The starting design is a helical minibinder of 94 residues, set against an Asp23/Gls24 family envelope stress response protein from Gemella.

Target sequence: MENKKLGTVEINPHALTVIANIATTEVEGVSKLLGKKIYSKGVDLEFSGEELIIDVYCNLKSGFSVTKVARKIQENVKNSIFNMTEINTKSVNVNILGIDF

Starting design: SPEENALYDENGEGPALAKLAEKIDPGEFLDMLFDLMPAAAKLPPKRAVRLMRRFRAAARGLDESKLSPENRKLKEDFLAEVEAKIKANEEALQ

Predicted structure:
Amino acid sequence: MENKKLGTVEINPHALTVIANIATTEVEGVSKLLGKKIYSKGVDLEFSGEELIIDVYCNLKSGFSVTKVARKIQENVKNSIFNMTEINTKSVNVNILGIDF
Amino acid sequence: SPEENALYDENGEGPALAKLAEKIDPGEFLDMLFDLMPAAAKLPPKRAVRLMRRFRAAARGLDESKLSPENRKLKEDFLAEVEAKIKANEEALQ
């Protein structure tokens, strides 16, 4: 997998995908990430100049507030990425595709 | 922006490296740290040292009883490399 640039920083996108995957699934109320092939459907990364945009796609467990879980996902992914890379994520877009009972 | 690292280190809230290390295979975690090291080493020395010290702490925190011989070797190799890079960046700060 080819490294990607964010300004002068080169980083392996696989590492970012793993971090985002774990950070999403550890939030209480998340059932699973969607997309089975090399996680390409569960986490999408966009690299534009010095900007990183992350899209996550997941189902939630029943009984949780969609809005509160989504906000916790955004915060946890952003903080996890920064904690491990010092990269600021411009945005984390949370796409909730369903509820698992 | 100002880091929120103090909020997530050892208090069990948010995305501490130790929590991530518990979620995936230790070999995979060490490979990920190796993958992150080149970018970390290119940060300004003060930030590079801060980040690489987090990597070092996370690798040291791996439970030895759960490491295969191959993963113990990988951990030792990582610790040797991160320690060398930390020292080089600390010298650049003097």

From the binder's second helix, Leu17 rests on target Met84, Lys23 on target Ile22, and Leu20 on both. In the third helix, Met32 covers target Ala15, Val18 and Met84, Asp35 meets target Asn12, and Leu36 lies against target Ile11 and Ala15. The binder's Leu43, Arg47, Arg50, Leu51 and Arg54 gather around target Glu86, the arginines forming salt bridges. All structures and changes in binding described here come from computation, and none has been measured. Each mutant is built on the best design so far, called the working design.

The first mutant changes Ser1 to Gly and Glu3 to Val at the binder's N terminus, where neither residue has a steady target contact. It is predicted to impair binding and is set aside. The model cannot place it reliably on the target, a result the original contacts do not explain.

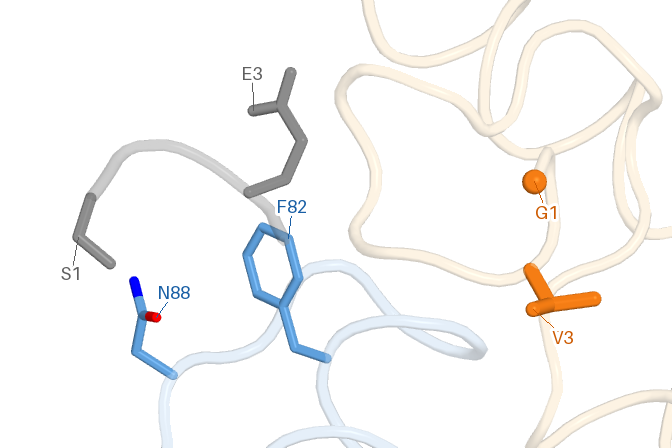
Ser1 to Gly and Glu3 to Val are overlaid on the earlier pose with target Phe82 and Asn88, old side chains in gray, new in orange and target residues in blue. Here and below, any dashes link polar atoms that lie close in one sampled model; the text follows the consensus of the predictions, so the two can differ.

Ser1 to Gly is next paired with Leu43 to Lys, in a binder loop where the leucine leans on target Glu86. By the model, this mutant is less likely to bind. No dependable pose emerges, so although lysine could in principle pair with the glutamate, there is no sign that it does. Either mutation may be responsible.

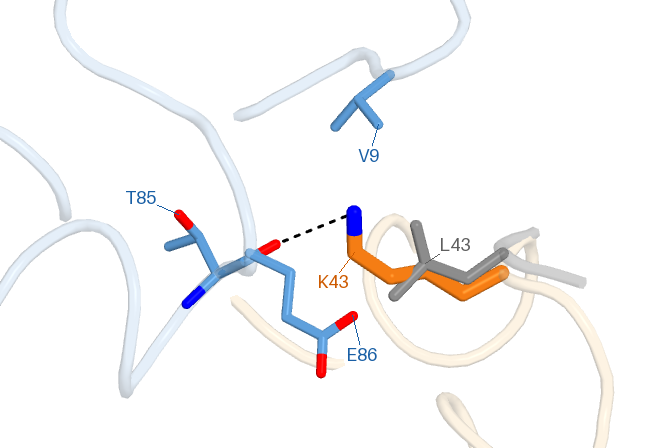
Leu43 to Lys is shown with target Val9, Thr85 and Glu86.

Leu51 to Ala alters a fourth-helix residue that sits against target Met84, Thr85 and Glu86. The mutation is predicted to impair binding, and the binder's placement becomes uncertain. Alanine is probably too short to cover the surface that leucine buries.

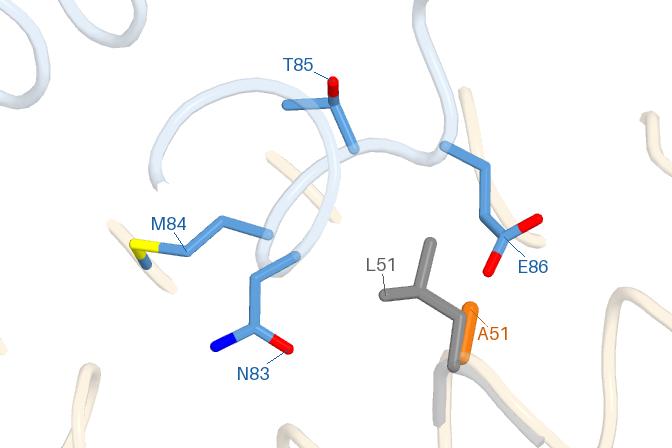
Leu51 to Ala is overlaid on the earlier pose beside target Asn83, Met84, Thr85 and Glu86.

Pro15 to Tyr replaces a binder loop residue with no lasting target contact. The model rates the mutant less likely to bind and finds no convincing pose. Contacts offer no explanation, though proline's restricted backbone may help shape the turn into the second helix.

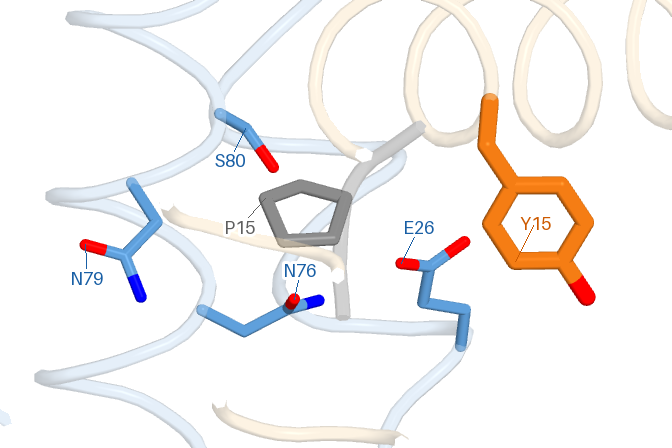
Pro15 to Tyr is overlaid on the earlier pose with target Glu26, Asn76, Asn79 and Ser80.

Glu3 to Arg, at a position free of the target, comes with Leu51 to Lys, over target Met84, Thr85 and Glu86. Together they are predicted to impair binding, and the starting design remains the working design. The pose is again unresolved. The mutations are not separated, but the lysine and alanine results both fit a need for nonpolar bulk at binder position 51.

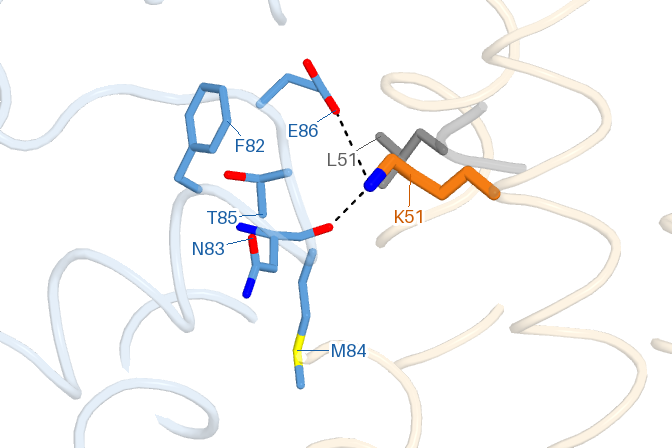
Leu51 to Lys is shown with target residues Phe82 through Glu86.

Met32 to Val changes the third-helix residue that spans target Ala15, Val18 and Met84. It is predicted to improve binding greatly, and this mutant becomes the working design. Val32 sits on target Val18, while binder Ala16 now reaches target Asn83 and binder Leu36 reaches target Ile19. A compact hydrophobic side chain in place of long, flexible methionine may let the neighbouring helices settle closer to the target.

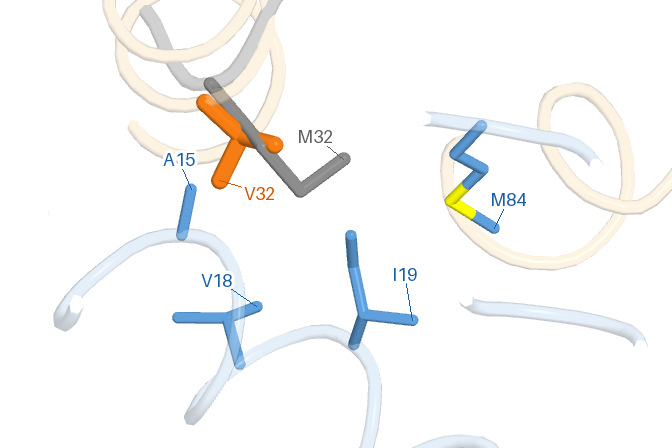
Met32 to Val is shown with target Ala15, Val18, Ile19 and Met84.

The next mutant combines Lys19 to Arg with Lys42 to Gln. Lys19 only grazes target Glu26, and Lys42 has no steady partner. The model finds the mutant more likely to bind, so both mutations are carried forward. Arg19 lies against target Glu26 in a salt bridge, Gln42 hydrogen-bonds to the backbone of target Glu10, and binder Ala16 gains contact with target Ser80. Arginine's reach and glutamine's amide plausibly suit these polar sites, though their shares of the gain are unknown.

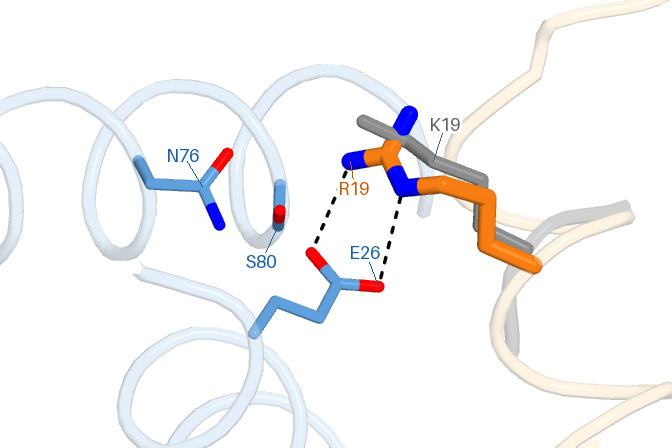
Lys19 to Arg is shown with target Glu26, Asn76 and Ser80.

Arg50 to Met replaces a residue salt-bridged to target Glu86. Predicted binding is about the same, and the mutation is not kept. Met50 makes no stable contact, while binder Asp35 picks up a hydrogen bond to target His14. The bridge seems dispensable, perhaps because binder Arg47 also pairs with that glutamate.

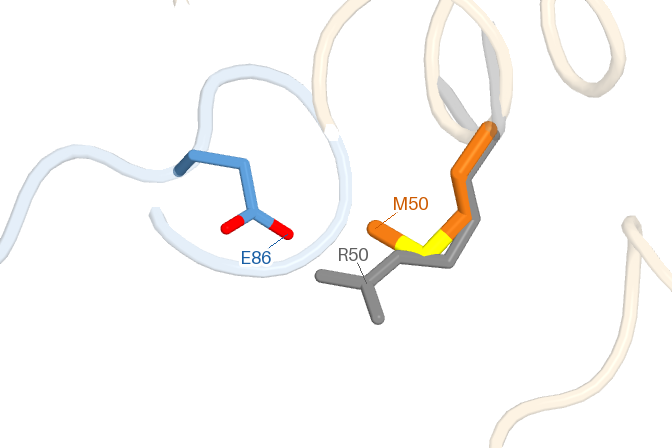
Arg50 to Met is shown with target Glu86.

Pro38 to Ala and Ala39 to Ile alter neighbours in the third helix, where the proline brushes target Glu10 and the alanine touches target Ile11. The pair is predicted to improve binding and joins the working design. Ala38 has no steady contact, and Ile39 stays on target Ile11. Binder Leu36 shifts from target Ala15 to Met84, binder Leu51 trades target Met84 for Glu86, and binder Gln42 settles against target Glu10. Isoleucine may fill the hydrophobic site better, and removing proline may regularize the helix, but neither effect is isolated.

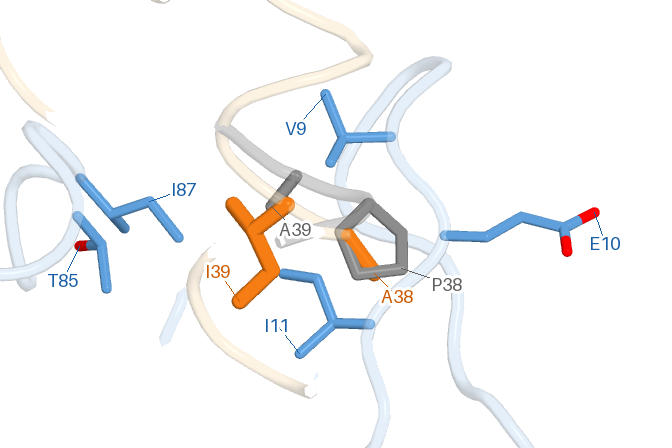
Pro38 to Ala and Ala39 to Ile are shown with target Val9, Glu10, Ile11, Thr85 and Ile87.

Glu13 to Arg reverses the charge of a binder loop residue that does not engage the target. This leaves predicted binding essentially unchanged, and Glu13 stays. Arg13 forms a hydrogen bond to target Asn76, which may add little because water competes for it at the rim.

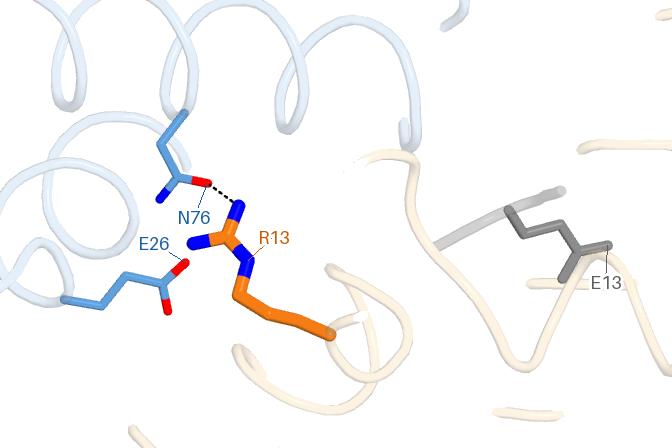
Glu13 to Arg is shown with target Glu26 and Asn76, the earlier binder overlaid on the new pose.

Arg19 to Met and Gln42 to Lys are made together. Arg19 pairs with target Glu26, while Gln42 lies along target Val9 and Glu10 and bonds to the latter's backbone. The mutant is less likely to bind, by the model, and is dropped. Met19 touches target Ile22 and Glu26 but cannot form a salt bridge, and binder Lys23 loses its own bridge to Glu26. Lys42 keeps the backbone bond and the Val9 contact. Lost charge pairing is a plausible cause, although packing also shifts around target Asn83 and Met84.

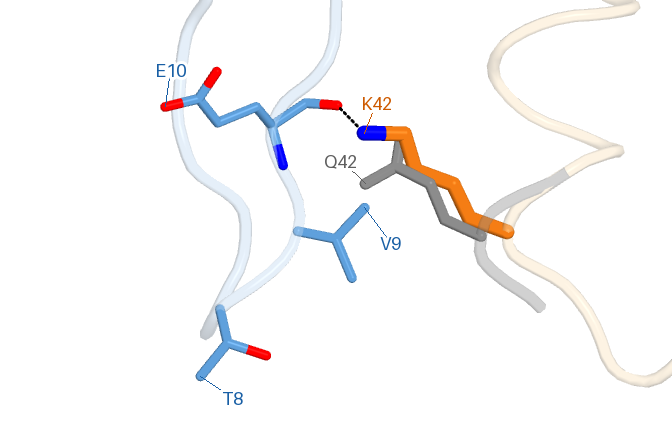
Gln42 to Lys is shown with target Thr8, Val9 and Glu10.

Gln42 to Lys is then combined with Arg50 to Glu, changing the residues that meet target Val9 and Glu10 on one side and Glu86 on the other. These mutations are predicted to impair binding and are not adopted. Lys42 retains only its contact with Val9, and Glu50 puts a negative charge near Glu86. Since methionine is tolerated at position 50, repulsion is a likelier cause than the missing bridge, and the loss of Gln42 may contribute.

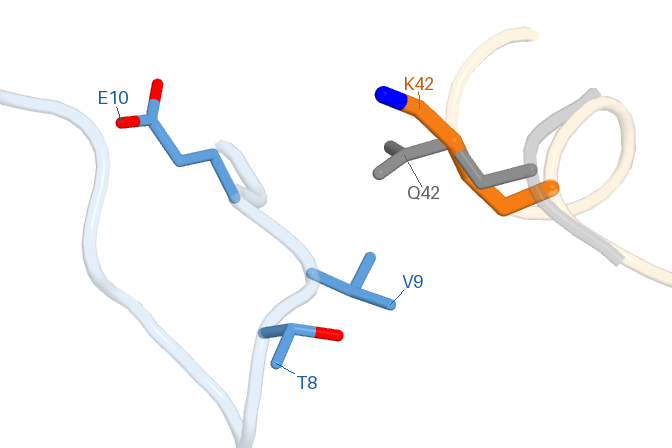
Target Thr8, Val9 and Glu10 are drawn around Gln42 to Lys.

Glu13 to Asn and Glu64 to Val affect binder loop residues without steady target contacts. The model sees no real change in binding, and the working design stands. Neither new side chain engages the target, which probably accounts for the indifference.

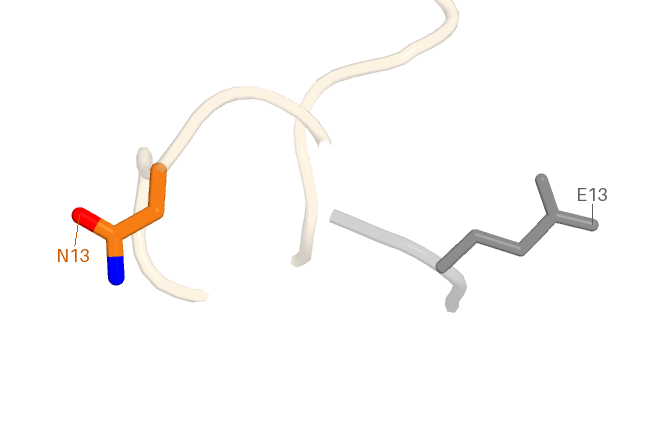
Glu13 to Asn is shown with the earlier binder overlaid on the new pose and no target residue near enough to draw.

Leu36 to Lys changes a third-helix residue now resting on target Met84. By the model, the mutant is far less likely to bind, and it is discarded. It has no reliable pose. The likely reason is the cost of burying a charge against a hydrophobic surface that offers no partner for it.

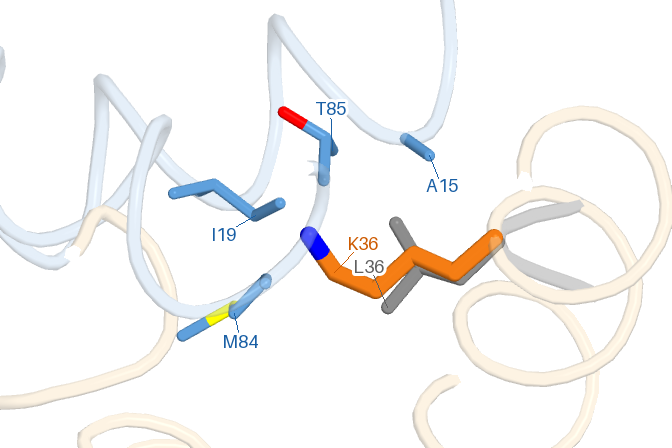
Leu36 to Lys is overlaid on the earlier pose with target Ala15, Ile19, Met84 and Thr85.

Glu13 to Ile, at the uninvolved loop position, accompanies Leu17 to Ile, where the leucine contacts target Met84. The mutant is predicted to bind about as well as the working design and is not retained. Ile13 stays clear of the target and Ile17 still meets Met84, suggesting that a similar hydrophobic side chain can serve there.

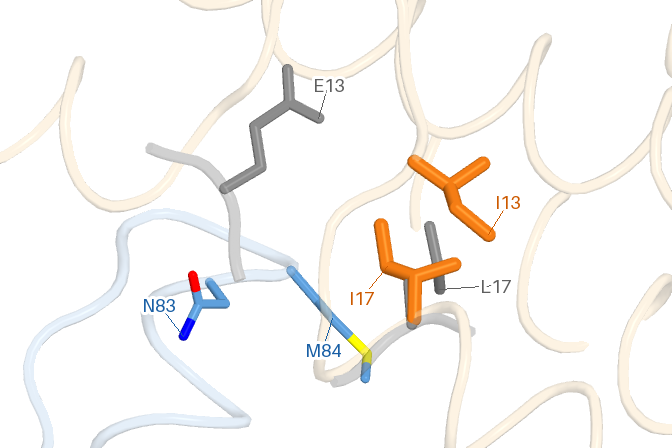
Leu17 to Ile and Glu13 to Ile are shown with target Asn83 and Met84.

Arg54 to Gln replaces a fourth-helix residue hydrogen-bonded to the backbone of target Asn83. Predicted binding hardly moves, so Arg54 remains. Gln54 only skims Asn83, and binder Ala16 and Phe55 lose touch with target Asn83 and Met84, respectively. These interactions appear to contribute little.

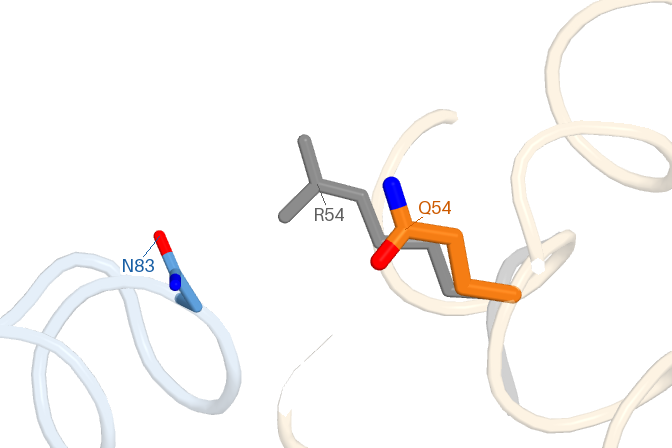
Arg54 to Gln is shown with target Asn83.

Arg19 to Gly and Leu20 to Asn alter the second helix, where Arg19 pairs with target Glu26 and Leu20 lies across target Ile22 and Met84. They are predicted to impair binding severely and are not kept. Neither new residue holds a target contact, and the binder shifts: its Lys23 leaves target Ile22 and Glu26, while its Phe29 moves onto Ile22. Lost hydrophobic packing, lost charge pairing and a helix weakened by glycine could all play a part.

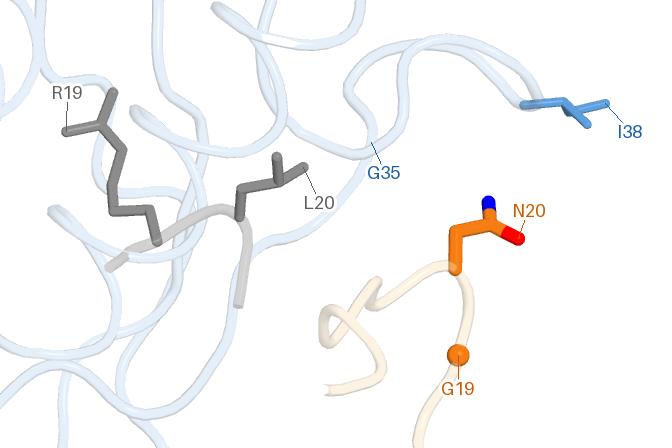
Arg19 to Gly and Leu20 to Asn are shown with target Gly35 and Ile38, the earlier binder overlaid on the new pose.

The best design overall carries Lys19 to Arg, Met32 to Val, Pro38 to Ala, Ala39 to Ile and Lys42 to Gln. The model rates it far more likely to bind than the starting design and is confident of its interface.

Final design: SPEENALYDENGEGPALARLAEKIDPGEFLDVLFDLMAIAAQLPPKRAVRLMRRFRAAARGLDESKLSPENRKLKEDFLAEVEAKIKANEEALQ

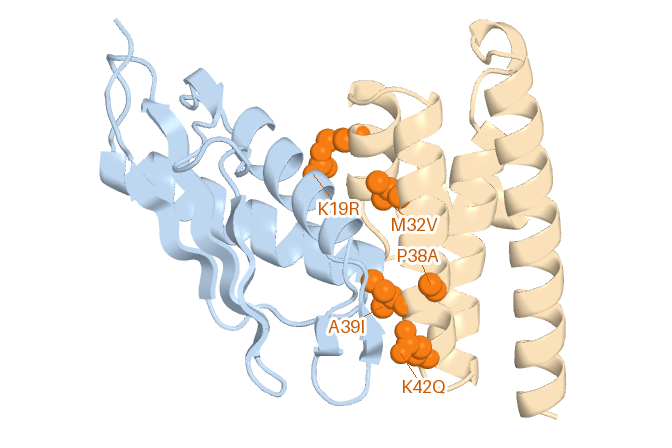
The final complex is shown with the target in pale blue, the binder in pale orange and the side chains that differ from the start as orange spheres.

Against this target, the predictions favor a hydrophobic binder face over target Ala15, Val18, Ile22, Met84 and Thr85. On the binder, that means compact valine at position 32, the clearest single gain, leucine at 20, 36 and 51, and leucine or isoleucine at 17. Isoleucine at 39, introduced with alanine at 38, covers target Ile11. Around this core, the predictions favor binder Arg19 and Lys23 opposite target Glu26, binder Gln42 at the backbone of target Glu10, and positive charge near target Glu86, although binder Arg50 and Arg54 each tolerate a neutral replacement. They disfavor lysine at binder position 36 and alanine at 51 and, on the evidence of paired mutations, polar side chains at 20 or 51 and an acid at 50. Binder position 13 accepts varied residues, but Pro15 and the N terminus are better left alone, even though they make no steady contact with the target.